Researcher: The target is a bacterial HTH hxlR-type domain-containing protein: MTKKISNSEKLFHCPVEATLSQIGGKYKMIILCHLIHDGTLRYNELQKYIPQATAKMLTQQLKELEHDGIIHRKVYPVVPPKTEYSLTERGKTLTDIIHSMRDWGRKYMAGSFEE

The starting binder is a nanobody: QVQLQESGGGLVQAGGSLRLSCAASGRTFGIVWMGWFRQAPGKEREFVAAVHWSDGSTYNADSVKGRFTISRDNAKNTVSLQMNSLKPEDTAVYYCAAFVEDEDTGPIHVYWGQGTQVTVSS

Predicted complex (target, then binder):
Amino acid sequence: MTKKISNSEKLFHCPVEATLSQIGGKYKMIILCHLIHDGTLRYNELQKYIPQATAKMLTQQLKELEHDGIIHRKVYPVVPPKTEYSLTERGKTLTDIIHSMRDWGRKYMAGSFEE
Amino acid sequence: QVQLQESGGGLVQAGGSLRLSCAASGRTFGIVWMGWFRQAPGKEREFVAAVHWSDGSTYNADSVKGRFTISRDNAKNTVSLQMNSLKPEDTAVYYCAAFVEDEDTGPIHVYWGQGTQVTVSS
Repeated sequence: MTKKISNSEKLFHCPVEATLSQIGGKYKMIILCHLIHDGTLRYNELQKYIPQATAKMLTQQLKELEHDGIIHRKVYPVVPPKTEYSLTERGKTLTDIIHSMRDWGRKYMAGSFEE
Repeated sequence: QVQLQESGGGLVQAGGSLRLSCAASGRTFGIVWMGWFRQAPGKEREFVAAVHWSDGSTYNADSVKGRFTISRDNAKNTVSLQMNSLKPEDTAVYYCAAFVEDEDTGPIHVYWGQGTQVTVSS
């Protein structure tokens, strides 16, 4: 099995572009940061953590992360409805990336965020 | 929106059987669970059984385990509840419920049918 594709197929320009295809987006890394720190979270808890996100945008980004196998969604047949999100094993591999983003922000954007 | 239509309720003697059916129509693409709840006079609505729409796994309340069987027909968007060994305490209005994703609002919404009366005489 070759690692190269025919000249008629397109590849990402570089590994960073490939990574961004799955975790790029306005709220995806913020969602993952909360899941790493707090564990399994309900939809309403994520809304409270990211109040600037519309319900539509938050939902779409969660669906994309689920499609890409980075988070797991569990829906319970209870009233009122309950939906939980957690990291998959693939999603947990992003922990070092999240920590590096945090460290860069602490070093170069001190004073721009709440501790 | 999702519309749910129940059928199959009625009067039956204790030890008897009934089969409830519920058909979903309208925007059915996002159904995650379908199932049944019931409400007896003077009581709160309680869970009976549900089936997960994509994988077919089922959950039953302890009070009906071994007596009630939920099943689905994804092609017809229909869920059924086979109720065997009925007891007077099963008397209630039975409501079909659908747990549906909504792309625009984000959370799961629950849609309810009109209800069908099941009465079990002793």

Where do they meet?

Modeller: All structures and binding outcomes here are computed, not measured. Numbering runs sequentially along each chain, without an antibody scheme.

The site centres on a target strand and loop. Binder Val32, Trp33 and Ile108 surround target Val75, whose backbone hydrogen-bonds to Trp33. Target Pro77 meets binder Trp33, Ala50 and Phe99, the last also touching target Val78. Framework Phe37 and Trp112 cover target Val79, while binder Ile108 and Val110 meet target Pro81. Nearby, binder Glu101 forms salt bridges with target Lys63 and Arg73, and binder Pro107 rests against target Tyr43.

Researcher: What does Y59K do in the binder's CDR2?

Modeller: It is predicted to be beneficial and becomes the running best. The tyrosine has no lasting target contact, whereas the lysine lies against target Pro77. Its flexible hydrocarbon stem may reach the proline more easily than a rigid ring can.

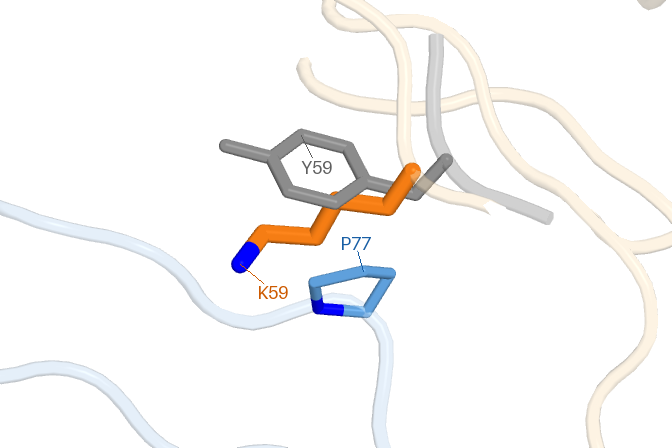
Y59K beside target Pro77, with the old side chain gray, the new one orange and the target blue. In every panel, a dashed line is a polar contact in that particular model; the text counts only contacts that most of the models share.

Researcher: And P107L, in CDR3?

Modeller: Predicted binding is essentially unchanged, so proline stays. In the current running best, Pro107 lacks a consistent target partner. Leucine reaches target Tyr43, and binder Phe99 picks up target Pro81, but these added contacts bring no net benefit.

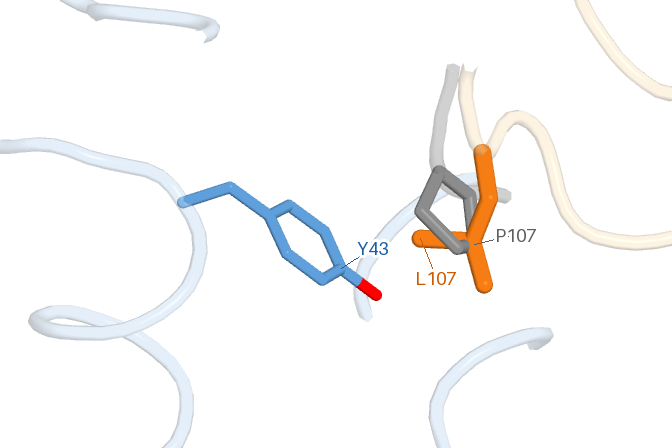
P107L with target Tyr43.

Researcher: How does V32R fare in CDR1?

Modeller: This mutant is predicted to bind more weakly and is dropped. Both side chains touch target Val75, but arginine brings a positive charge close to target Arg73. Repulsion is the likely cost.

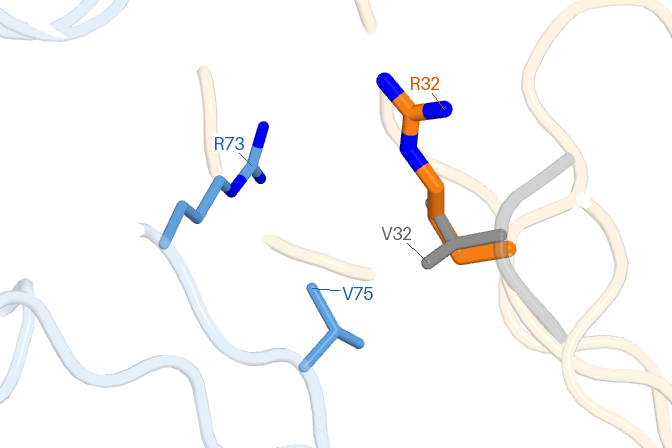
V32R with target Arg73 and Val75.

Researcher: What about E103A in CDR3?

Modeller: The replacement is predicted to be neutral and is not kept. Glutamate and alanine both only graze target Lys63, suggesting that the glutamate's charge contributes little. Binder Pro107 regains target Tyr43 without evident advantage.

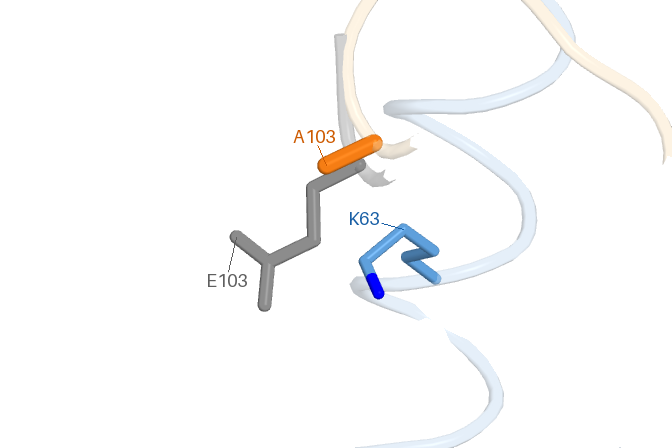
E103A with target Lys63.

Researcher: What happens with I108F, also in CDR3?

Modeller: Predicted binding is greatly reduced, and isoleucine stays. It fits against target Val75 and Pro81, whereas the mutant cannot be placed reliably on the target. The aromatic ring may be too bulky for that space.

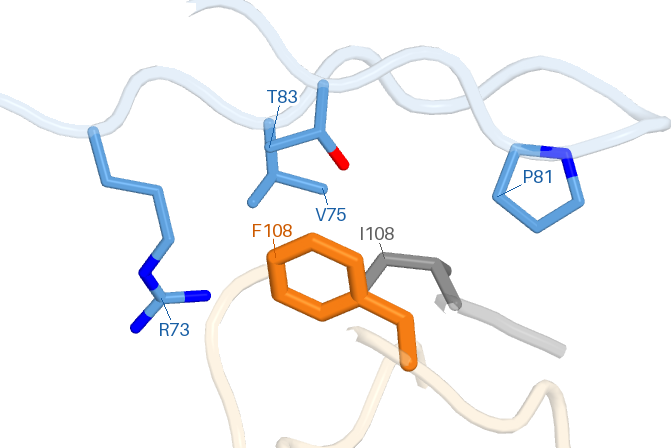
I108F with target Arg73, Val75, Pro81 and Thr83.

Researcher: And E103T?

Modeller: It is predicted to bind more tightly and joins Y59K in the running best. Where glutamate merely brushes target Lys63, threonine settles against both Thr59 and Lys63 on the target helix. Binder Glu101 adds packing against target Arg73, and binder Pro107 against target Tyr43 and Thr83. A short polar side chain may let CDR3 sit more snugly.

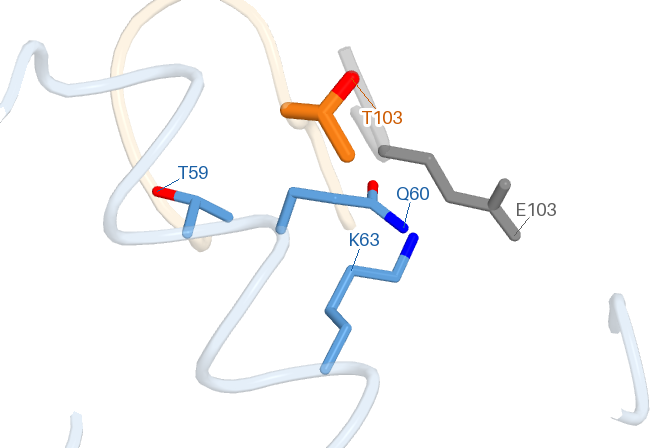
E103T with target Thr59, Gln60 and Lys63.

Researcher: What does T103D do there?

Modeller: Predicted binding is about the same, so threonine remains. Aspartate trades the packing against target Thr59 and Lys63 for a salt bridge to Lys63. Either short polar residue seems able to engage the helix, while glutamate may be too long and alanine too small.

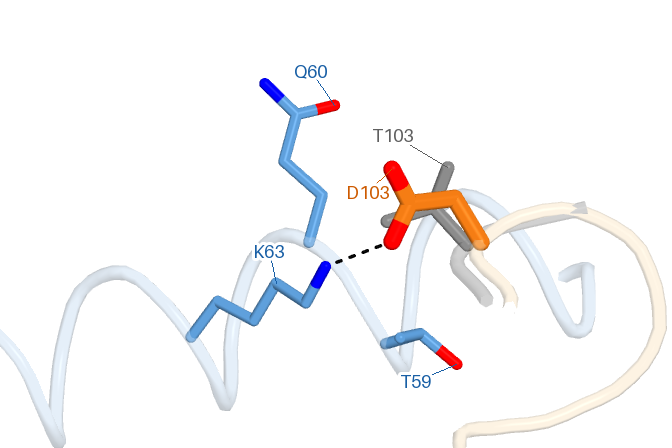
T103D with target Thr59, Gln60 and Lys63.

Researcher: How about G106N, further along CDR3?

Modeller: It is predicted to destabilize the complex and is set aside. Glycine skims target Tyr43, Ala55 and Thr59, while asparagine holds no contact. Binder Thr103 also loses target Thr59, and binder Pro107 loses target Thr83. The loop may need glycine's small size or backbone freedom.

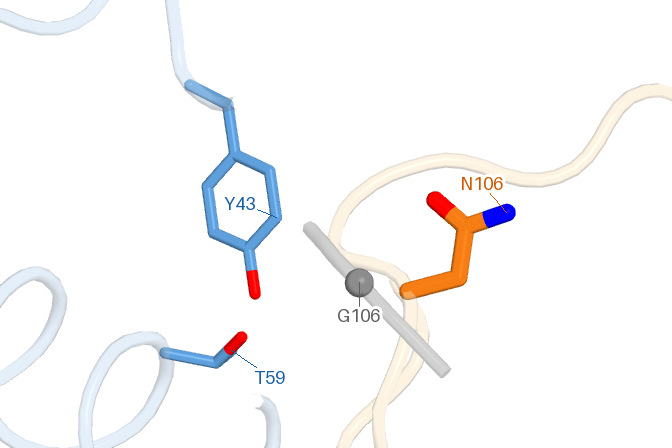
G106N with target Tyr43 and Thr59.

Researcher: What about H109I in the same loop?

Modeller: Predicted binding is improved, making this the running best. Neither histidine nor isoleucine consistently touches the target, and binder Thr103 even loses its packing against target Lys63. The contacts do not explain the gain, though an effect on loop shape is possible.

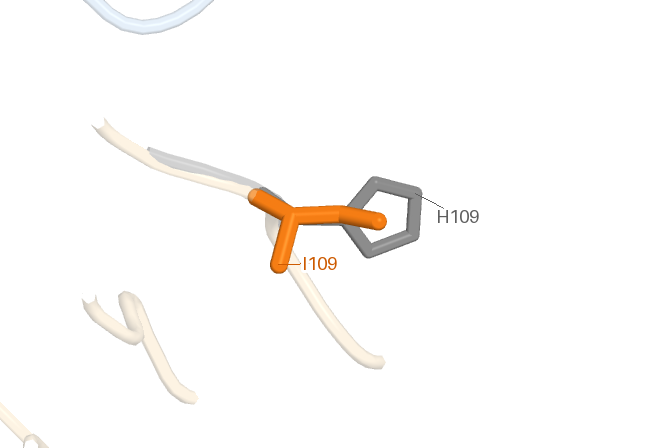
H109I, with no target residue near enough to draw.

Researcher: What does P107L do on this background?

Modeller: Now it is predicted to bind far worse, and proline is retained. Here proline lies against target Tyr43 and Thr83. Leucine only grazes Tyr43, and binder Thr103 loses target Thr59. The same replacement was neutral before E103T and H109I, perhaps because proline then had no settled contacts to lose.

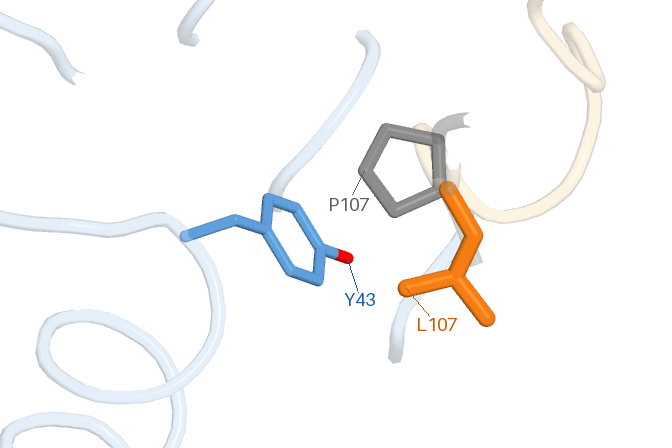
P107L with target Tyr43, the old binder overlaid on the new pose.

Researcher: And V100A, early in CDR3?

Modeller: It is predicted to be deleterious, so valine stays. Neither residue has a regular target partner, yet binder Thr103 loses target Thr59 and binder Pro107 loses target Thr83. Valine may support the loop from within.

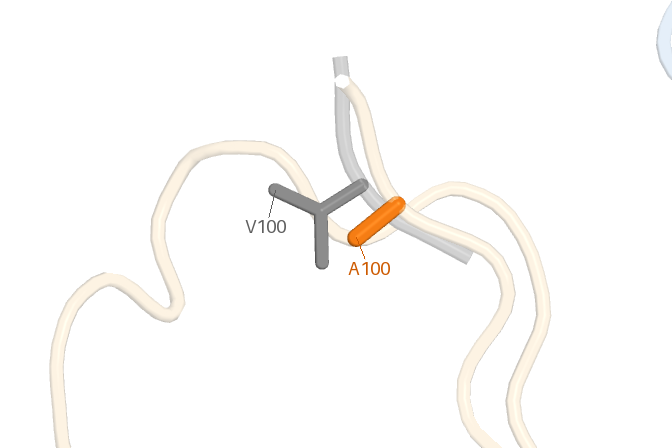
V100A, with no target residue close enough to show.

Researcher: How does F29S fare in CDR1?

Modeller: This replacement is predicted to be neutral and is not carried forward. Neither side chain engages the target steadily. The salt bridge from binder Glu101 to target Lys63 disappears, suggesting that this particular pairing is dispensable here.

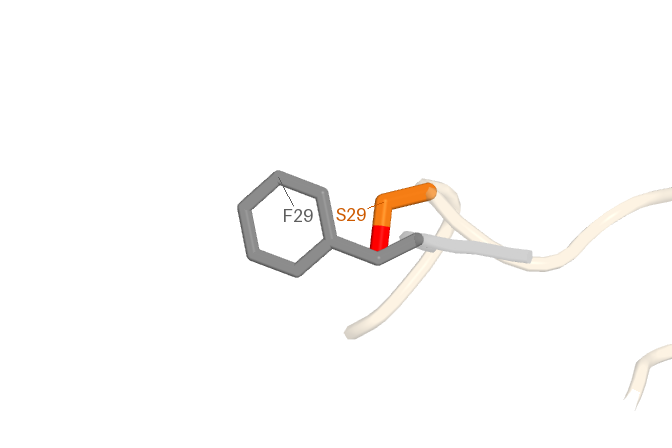
F29S, with no target residue within drawing range.

Researcher: Back in CDR3, what about P107N?

Modeller: Predicted binding is sharply reduced, and the running best stands. Asparagine gives up proline's contacts with target Tyr43 and Thr83. Target Thr59 gains a backbone hydrogen bond with binder Thr105 but loses binder Thr103. The new bond apparently cannot make up for the lost packing.

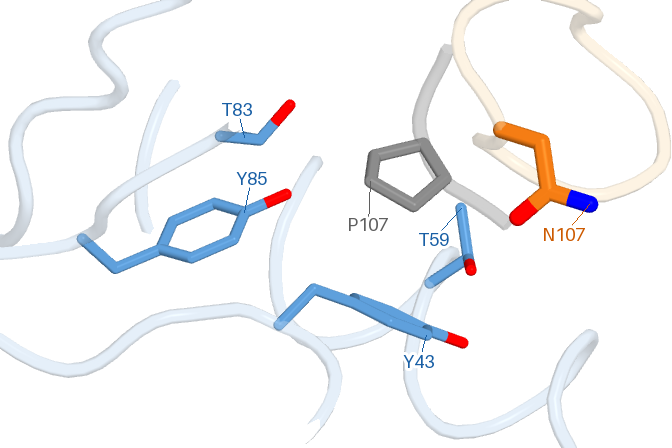
P107N with target Tyr43, Thr59, Thr83 and Tyr85.

Researcher: And P107V?

Modeller: That mutant is predicted to bind much more weakly and is discarded. Valine keeps neither of proline's contacts, so being small and nonpolar seems insufficient. Binder Phe99 gains target Pro81, and binder Thr103 swaps packing against target Thr59 for a backbone hydrogen bond with target Lys63, which loses its salt bridge to binder Glu101.

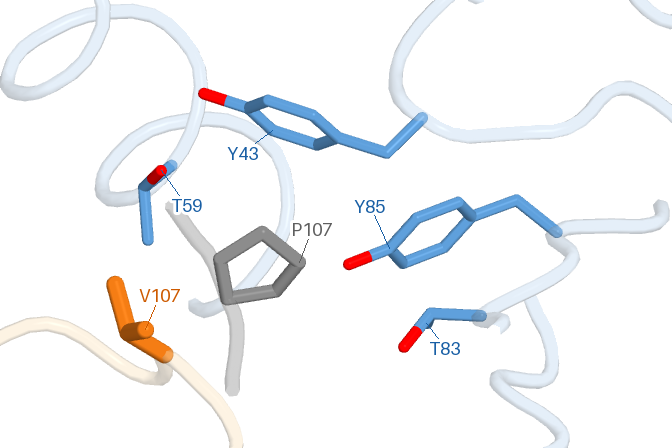
P107V with target Tyr43, Thr59, Thr83 and Tyr85.

Researcher: What happens with D104A in CDR3?

Modeller: It is predicted to be strongly deleterious, so aspartate stays. Asp104 only brushes target Ala55 and Lys56, yet the mutant has no dependable binding arrangement. Such light contacts do not explain the loss. The carboxylate might shape the loop or favor the positively charged surroundings.

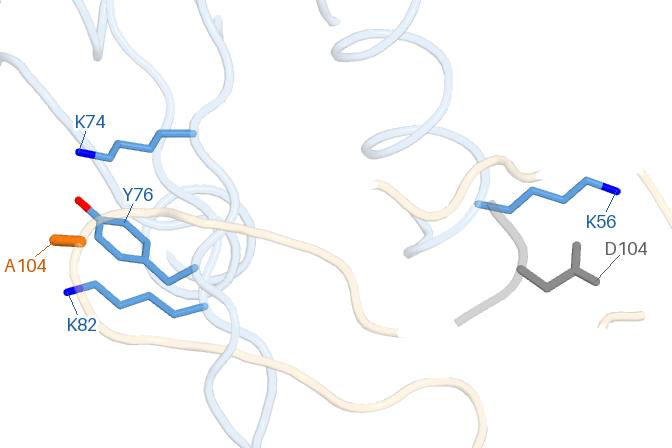
D104A overlaid on the earlier design's pose, with target Lys56, Lys74, Tyr76 and Lys82.

Researcher: How about P107M?

Modeller: It is predicted to destabilize the complex greatly and is not adopted. Methionine fails to hold target Tyr43 and Thr83, the binder shifts, and its Thr103 leaves target Thr59. Together with leucine, asparagine and valine, this suggests that the current loop depends on proline's ring shape and backbone restraint.

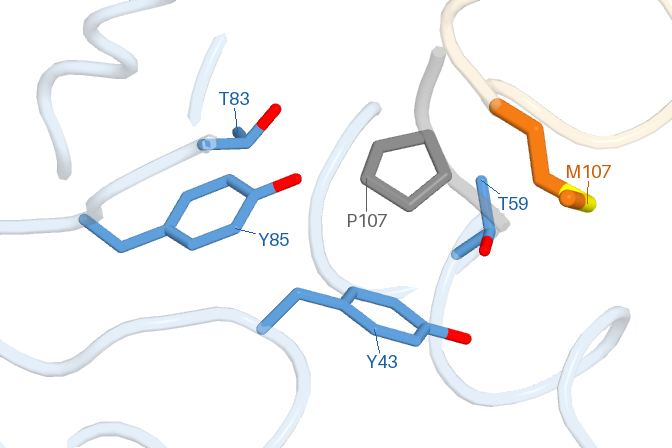
P107M with target Tyr43, Thr59, Thr83 and Tyr85.

Researcher: What does G30S do in CDR1?

Modeller: The mutant is predicted to bind far worse, so glycine remains. Gly30 makes no persistent target contact, and with serine the binder's placement becomes uncertain. Contacts offer no explanation, but CDR1 may need a backbone conformation that favors glycine.

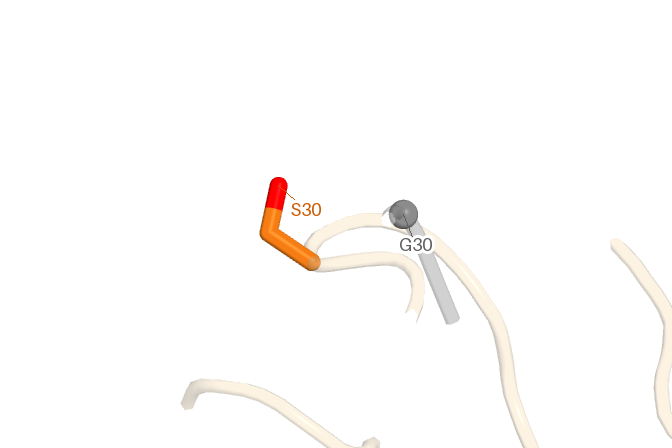
G30S overlaid on the earlier design's pose, with no target residue near enough to draw.

Researcher: Which design is best overall?

Modeller: The one carrying Y59K, E103T and H109I, which has a confidently modelled interface and is predicted to bind far better than the start: QVQLQESGGGLVQAGGSLRLSCAASGRTFGIVWMGWFRQAPGKEREFVAAVHWSDGSTKNADSVKGRFTISRDNAKNTVSLQMNSLKPEDTAVYYCAAFVEDTDTGPIIVYWGQGTQVTVSS

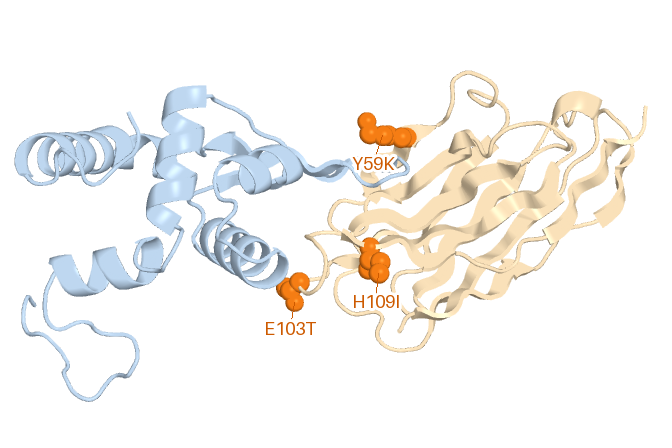
The final complex, with the target pale blue, the binder pale orange and side chains that differ from the start as orange spheres.

Researcher: What does this target want from a binder?

Modeller: The predictions favor a largely nonpolar surface around target Val75, Pro77, Val78, Val79 and Pro81. The binder supplies aromatic Trp33, Phe37, Phe47, Phe99 and Trp112, aliphatic Val32, Ala50, Ile108 and Val110, and Lys59, though most of these positions are untested.

Beside that patch, they favor acidic Glu101 on the binder facing target Arg73 and Lys63, a short polar threonine or aspartate at binder position 103, and binder Pro107 against target Tyr43 and Thr83. They also favor binder Gly30, Val100, Asp104, Gly106 and Ile109, despite little direct contact.

They argue against a positive charge at binder position 32, an aromatic ring at 108, and replacing Pro107 once it is seated against the target.